Mutating a minibinder against glutamyl-tRNA amidotransferase

The target is glutamyl-tRNA amidotransferase from Burkholderiaceae.

Target sequence: MNHSNQNQARQGLRRDMQPQAHTDDSYHAPKRLKAATHCGSCGATYEDGRWTWRAAPGDAKQLQCPACKRTQDHAPAGELVLRGGYLNGHRADILALLNHQAGDESKQHPLERIMEIDDGDSEVTVRTTGVHLLRRLGKAMLRAHHGELTLHFPDGEGVLRGEWTRAGA

Starting binder sequence: MLTAEERELALLELADYQYDKLTAKIEAAEDEEEREELFAKQDILQNVYDPAVMPGDEEKAIEAFEEVTQ

In silico complex, binder last:
């Protein structure tokens, strides 16, 4: 399988690096691991069909979870860009909302996290390790701050991309 | 005829619908074992959200939907 820098020359991603094709198993959460598994990077444990923050049993296997792997590789599953003049007066409230939503999601779904927030002058970019969290953040923006949200799932990039916009005031 | 992107976005909408139904069941549940099972079904749906469940992997998406809606 896949994919190093040279394999990504034509994907136009920047690196989003994924290879191909829409199958990049490097970041899949396994549907069913047989043994309890512990991520030494973040502390999440896979047991009984899902990841949680519960302590791992002493005989757990050690394997970095997909969310930490995405973070290490700078390979987000989702990217949400916030634009528009409304940001100027509401940036702190928006960042608090996004962090609260992500924190709440990760309590029961440890693989869904904000990977980074790039707080630029004219736009804010949020990158997530999971697609469901990205959609949750977009919906939270619509509920709390209205505006407009578009979603794109470009073929071959392996990233769900959203843009939320709202003009000033 | 839907494009590949349109089919993928439609799968994500279906996954969101099922996720929200599971959330309502979790909120109503009083048994911790039941909540754990429902959270595990939400984790199964998160694999449908994964970009690698593209049109070439629709069978995996269908399996996930069938598992969580039984």
């Amino acid at each position: 399988m896949n994919h190093s820098n040279q394999n990504q020359a034509r994907q136009g991603l920047r690196r989003d690096m994924q290879p191909q094709a829409h199958t990049d198993d490097s970041y899949h959460a396994p549907k069913r691991l047989k043994a309890a598994t512990h991520c030494g990077s973040c502390g999440a444990t896979y047991e009984d069909g899902r990841w949680t923050w519960r302590a791992a049993p002493g005989d757990a296997k050690q394997l970095q979870c997909p969310a930490c792997k995405r973070t290490q590789d700078h390979a987000p599953a989702g990217e949400l860009v916030l634009r528009g003049g409304y940001l100027n007066g509401h940036r702190a409230d928006i960042l608090a909302l996004l962090n609260h939503q992500a924190g709440d999601e990760s309590k029961q779904h440890p693989l869904e996290r904000i990977m980074e927030i790039d707080d630029g002058d004219s736009e804010v970019t949020v990158r997530t390790t999971g697609v469901h969290l990205l959609r949750r953040l977009g919906k939270a923006m619509l509920r709390a701050h209205h505006g407009e949200l578009t979603l794109h799932f470009p073929d071959g990039e392996g990233v769900l991309r959203g843009e939320w916009t709202r003009a000033g005031a | 005829m839907l494009t590949a992107e349109e089919r993928e976005l439609a799968l994500l909408e279906l996954a969101d619908y099922q996720y929200d139904k599971l959330t309502a069941k979790i909120e109503a549940a009083e048994d911790e074992e039941e909540r754990e099972e429902l959270f595990a079904k939400q984790d199964i749906l998160q694999n449908v959200y994964d970009p690698a469940v593209m049109p070439g992997d629709e069978e995996k998406a269908i399996e996930a939907f069938e598992e969580v809606t039984q």

All structures and binding effects described here are computed by a model rather than measured.

What do E36I and Y49K, both in helix 2, do to the starting binder?

Prediction: The candidate ranks far worse. Originally, binder E36 forms salt bridges with target R50 and R54, while Y49 lies against target V131 and H132. The mutant cannot be placed reliably, so lost charge pairing and lost aromatic packing are only possible explanations.

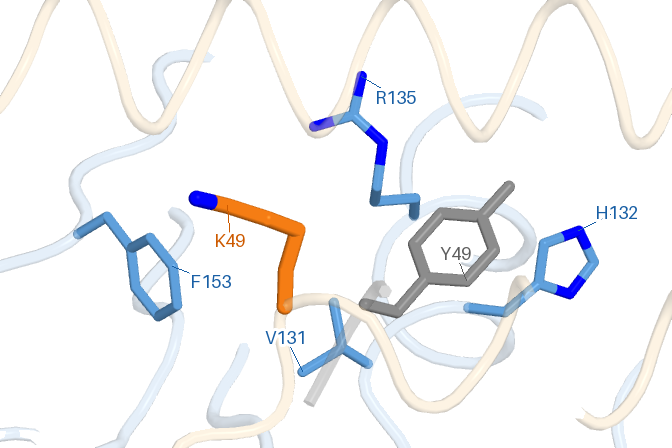
Y49K overlaid on the earlier pose, with the old side chain gray, the new one orange, and target residues including V131 and H132 blue. Dashes in these pictures mark polar contacts in a single prediction; the text follows the consensus of the predictions, so the two can differ.

How do D43K and Q46S in helix 2 fare?

Prediction: Predicted binding is greatly reduced. Binder D43 and Q46 originally hydrogen-bond to target H109 and E105, respectively. No dependable pose emerges, but lysine may repel nearby target R50, and serine may be too short to replace glutamine.

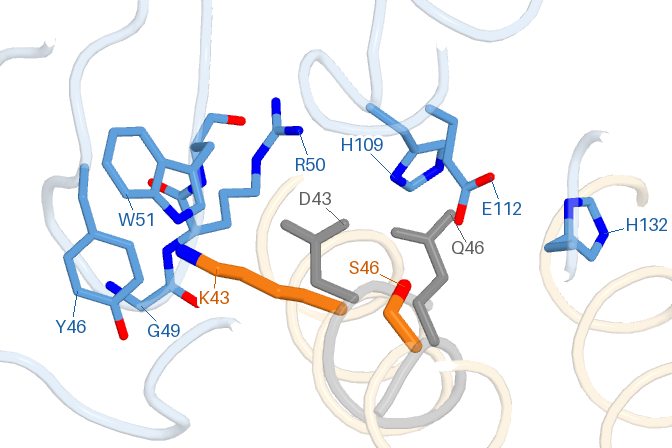
D43K and Q46S overlaid on the earlier pose, near target R50, H109 and E112.

What about L12I in helix 1 with E36R?

Prediction: The pair ranks worse. Binder I12 keeps leucine's contacts with target V131 and R135 but trades L160 for F153. Binder R36 loses the salt bridges, and F39 leaves target R50 as the pose shifts, possibly through repulsion between arginines.

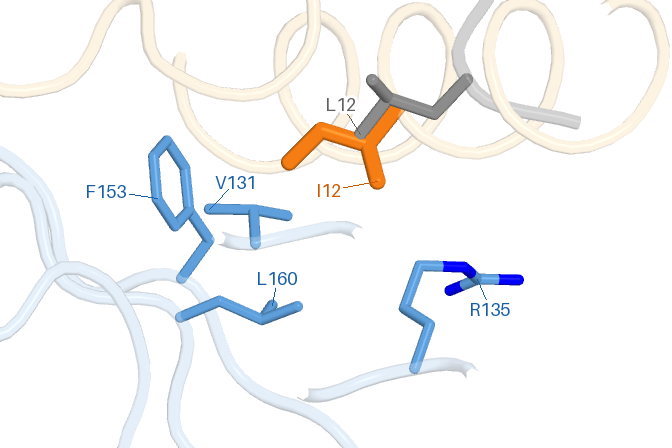
L12I among target V131, R135, F153 and L160.

What happens with D16Y in helix 1 and G56N in a loop?

Prediction: Predicted affinity is much lower. Binder D16 pairs with target R135 and K139, whereas G56 has no stable partner. Removing the acid is the likelier cause, though the mutant's placement is uncertain.

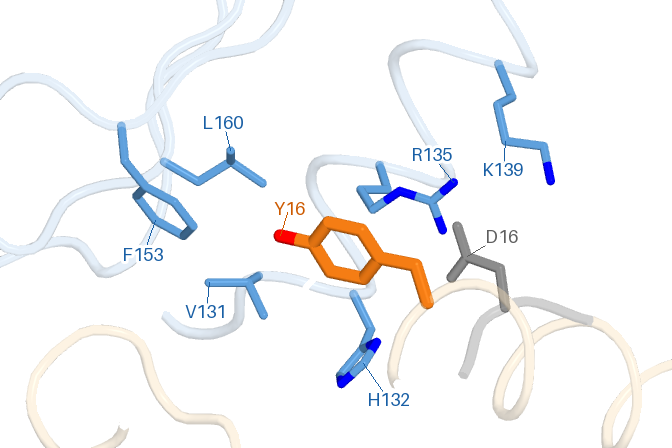
D16Y near target H132, R135 and K139.

How does the binder respond to Y19M in helix 1 plus Y49A?

Prediction: It ranks far worse. Binder M19 touches target H109 and H132 but lacks tyrosine's hydrogen bonds to E105 and H109. Binder A49 gives up packing against target V131 and H132 and only grazes F153. Either missing ring could account for the shifted pose.

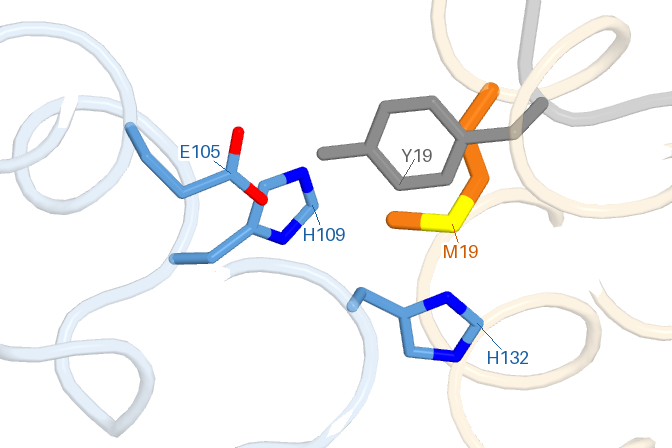
Y19M beside target E105, H109 and H132.

What if helix 1 carries L12F and Y19L?

Prediction: This is computed to be strongly unfavorable, and no reliable pose results. Phenylalanine may crowd the site that binder L12 occupies against target V131, R135 and L160, while leucine cannot supply the hydrogen bonds of binder Y19.

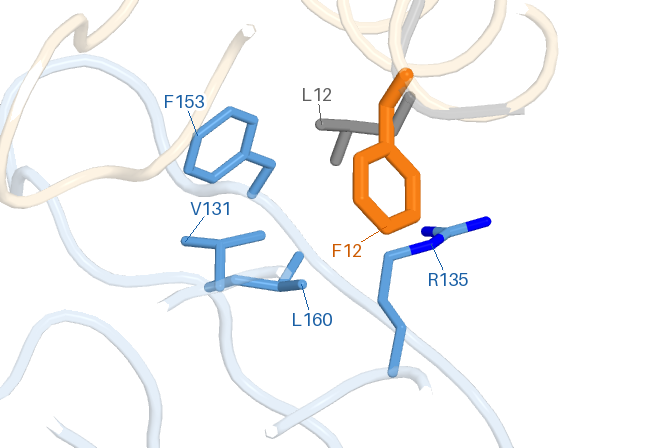
L12F overlaid on the earlier pose, near target V131, R135 and L160.

What do I44L and P51T in helix 2 do?

Prediction: The candidate ranks better and becomes the working design. Neither new residue contacts the target steadily, although binder P51 previously lay against target V131, F153 and G158. The pose shifts and binder V53 takes over that patch, suggesting an indirect benefit.

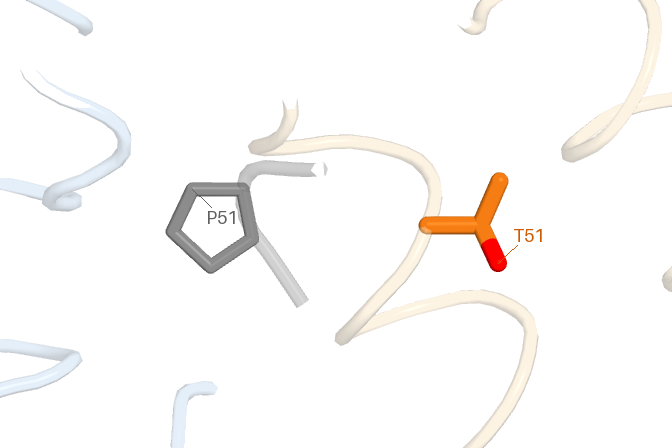
P51T, with the old binder overlaid on the new pose and no target residue close enough to draw.

How does Y49I combine with E67Q in helix 3?

Prediction: Predicted binding is reduced. In the working design, binder Y49 reaches target V131, H132 and R135; the smaller isoleucine keeps only the first two as the pose moves. Binder position 67 has no lasting contact either way, so the lost ring is the likelier cause.

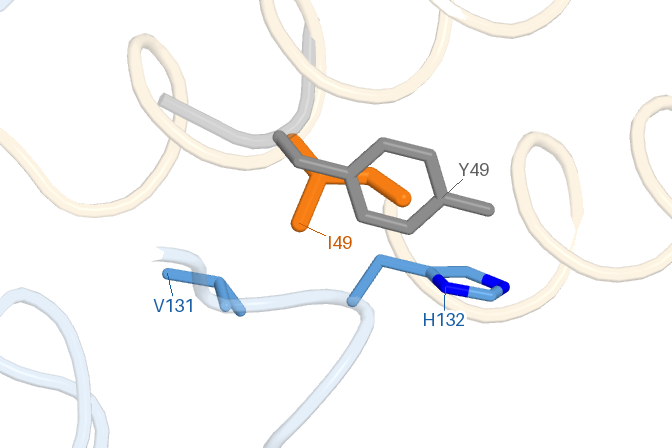
Y49I near target V131 and H132, with the old binder overlaid on the new pose.

What is the effect of D16N with E36D?

Prediction: The candidate ranks far worse. Binder D36 preserves the salt bridges to target R50 and R54, but neutral N16 loses those to target R135 and K139, and helix 1 loses packing against target F153. Because asparagine resembles aspartate in size, the charge at binder position 16 probably matters.

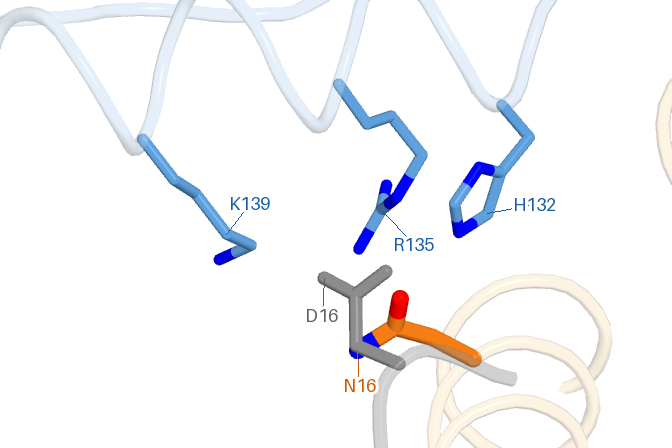
D16N beside target H132, R135 and K139.

What about E8K in helix 1 and P55A in helix 2?

Prediction: Predicted affinity is higher, and both mutations join the working design. Binder K8 rests against target F153 as glutamate did, while A55 loses proline's contact with target G156. Binder V53 gains target V159, but these small differences do not clearly explain the improvement.

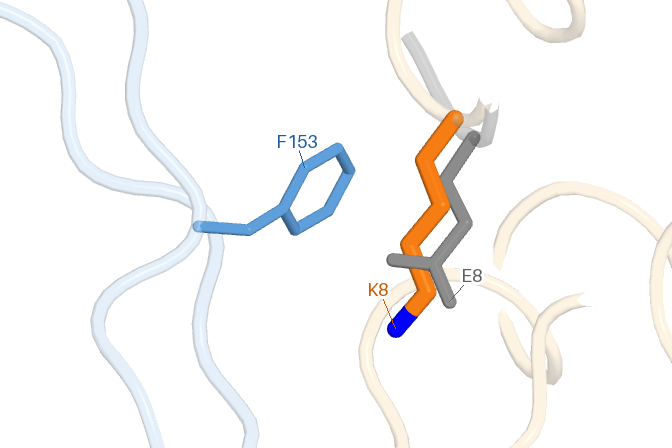
E8K beside target F153.

How do D43Y and V53I in helix 2 compare?

Prediction: Predicted binding is essentially unchanged, so neither is kept. Binder Y43 exchanges a salt bridge to target R50 and a hydrogen bond to H109 for contacts with target Y46 and W51. Binder I53 adds target A77 and L160. Extra packing may offset the lost polar bonds.

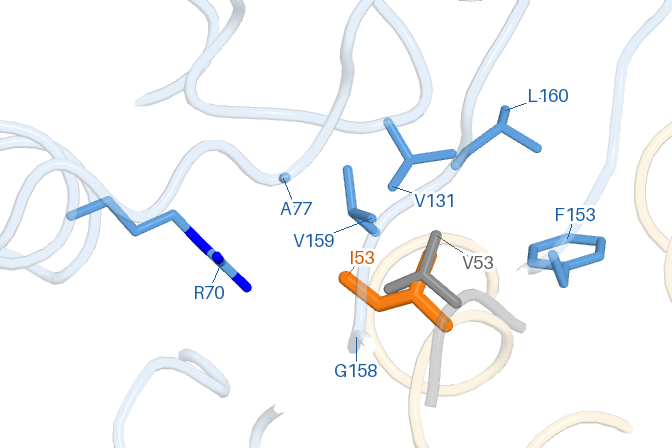
V53I among target A77, V131, F153 and L160.

What happens with L12I and D16E?

Prediction: The pair is computed to be unfavorable. Binder I12 adds contact with target V131. Binder E16 keeps the salt bridge to target K139 and hydrogen-bonds to H132, but loses the bridge to R135, suggesting that the acid's length matters too.

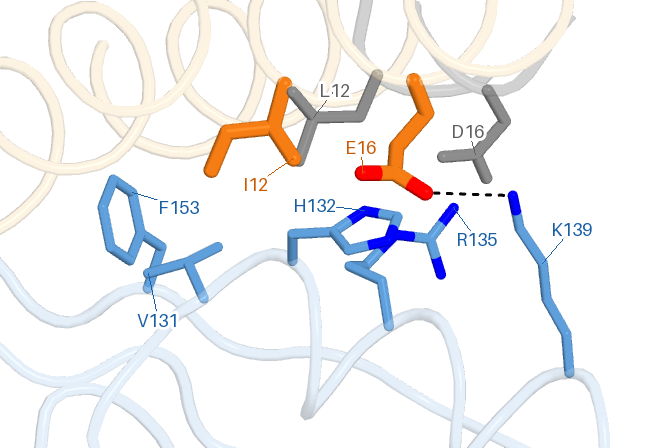
L12I and D16E near target V131, H132, R135 and K139.

Where does Y19E rank when paired with M54K in helix 2?

Prediction: It ranks far worse. Binder E19 still hydrogen-bonds to target H109, but binder Q42 and D43 stop doing so as the pose shifts. Binder K54 loses methionine's faint contact with target H28. An acid near target E105 may unsettle this polar cluster.

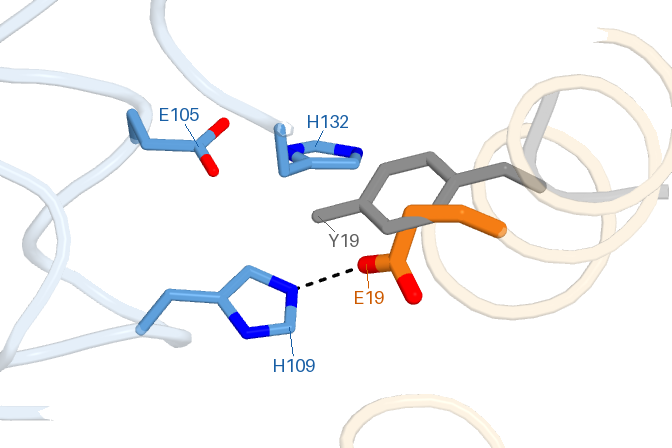
Y19E beside target E105, H109 and H132.

What do Y19Q and the helix 2 mutation F39E do?

Prediction: Predicted binding is sharply reduced. Binder Q19 only brushes target H109 and H132. Binder E39 replaces packing against target R50, Q108 and H109 with a salt bridge to R50, while binder E36 loses its bridges. Charge pairing seems a poor substitute for the two rings.

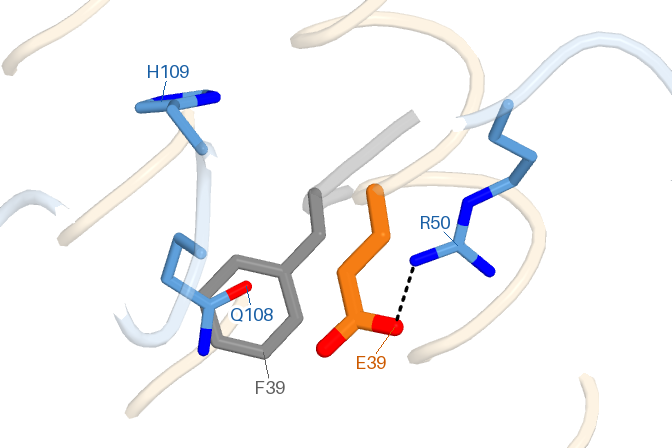
F39E near target R50, Q108 and H109.

How does Y19M fare alongside D43E?

Prediction: Predicted affinity is much lower. Binder M19 still touches target H132, and binder E43 target R50, but both hydrogen bonds to target H109 disappear, as does the salt bridge from position 43. Keeping the charge apparently does not preserve the geometry.

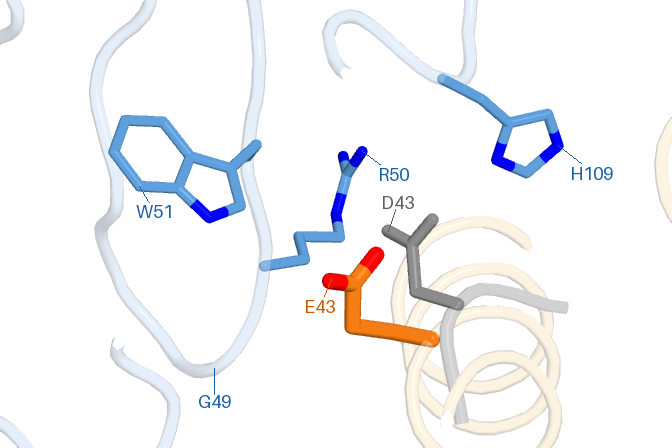
D43E near target R50, W51 and H109.

What if L12W accompanies A52W in helix 2?

Prediction: The combination is computed to be strongly unfavorable. Binder W12 adds target V131 and L160, while W52 loses alanine's slight contact with target F153. Binder E5 and L9 lose contacts along target L151 to F153, so the added bulk may displace helix 1.

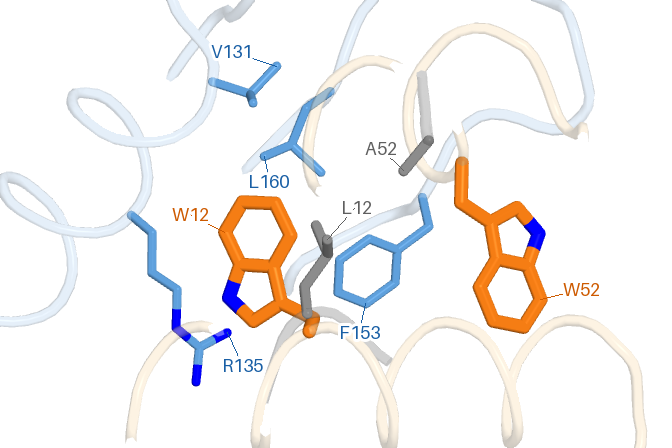
L12W and A52W with target V131, R135, F153 and L160.

What is the effect of E36Q with T51P?

Prediction: Predicted binding is improved, and this becomes the working design. Binder Q36 gives up the salt bridges to target R50 and R54, and the restored P51 has no steady contact. In the shifted pose, binder Y19 and Q46 gain hydrogen bonds to target E105 while losing others. This repositioning may explain the gain, though neither mutation is isolated.

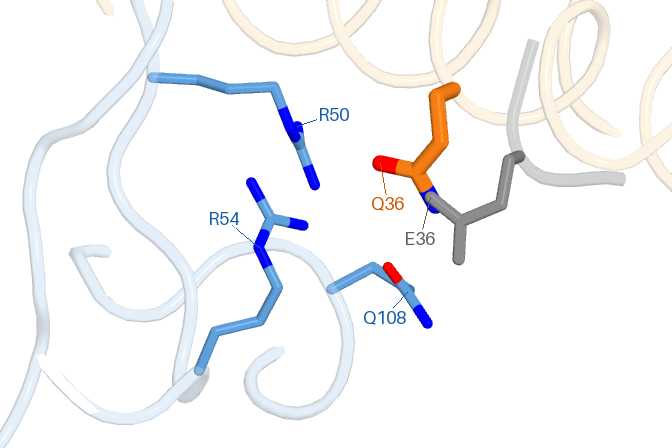
E36Q near target R50, R54 and Q108.

How does the working design respond to D16L and M54F?

Prediction: It ranks far worse. Binder L16 lies against target R135 and K139 but cannot form salt bridges. Binder F54 keeps target F153 and trades L160 for V131 and G158. Binder D50 also loses its bridge to target R135, so lost charge pairing is a plausible cause.

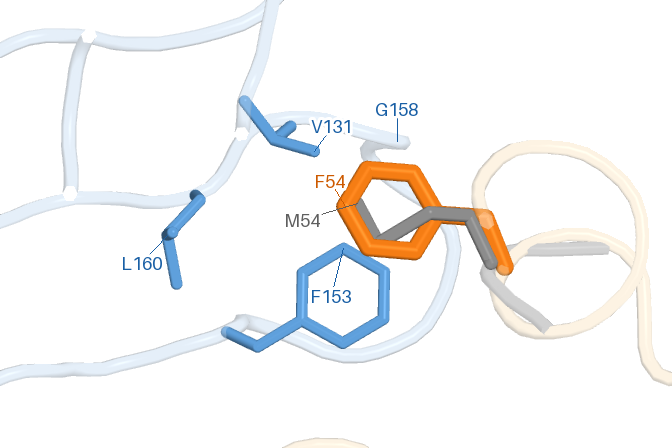
M54F near target V131, F153, G158 and L160, with the old binder overlaid on the new pose.

Which design ranks best overall?

It carries E8K, E36Q, I44L and P55A, with proline back at position 51, and ranks far better than the start, with a confidently predicted interface.

Final binder sequence: MLTAEERKLALLELADYQYDKLTAKIEAAEDEEERQELFAKQDLLQNVYDPAVMAGDEEKAIEAFEEVTQ

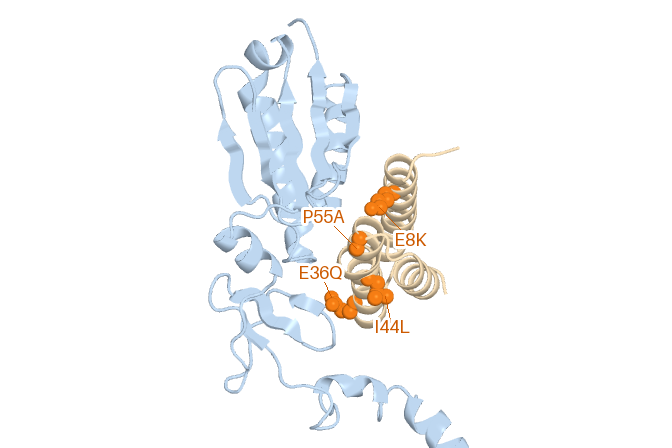
The final complex, with the target pale blue, the binder pale orange and side chains that differ from the start as orange spheres.

What does this target want from a binder?

Mutations come in pairs here, so individual preferences are inferences. On binder helix 1, the predictions favor leucine at 12 against target R135 and L160, aspartate at 16 pairing with target R135 and K139, and tyrosine at 19, which combines packing and hydrogen bonding around target E105, H109 and H132.

On helix 2, they favor aromatic F39 and the short acid D43 against target R50, with polar Q42 and Q46 bonding to target H109. In the best design, binder D50 also pairs with target R135, and binder E5, K8 and M54 contact target F153. Binder position 36 need not be charged.

The predictions favor avoiding branched or aromatic replacements for binder L12, neutral or longer replacements for D16, and removal of the rings at 19, 39 or 49. Extra local contacts appear to help little when the surrounding salt bridges and hydrogen bonds are lost.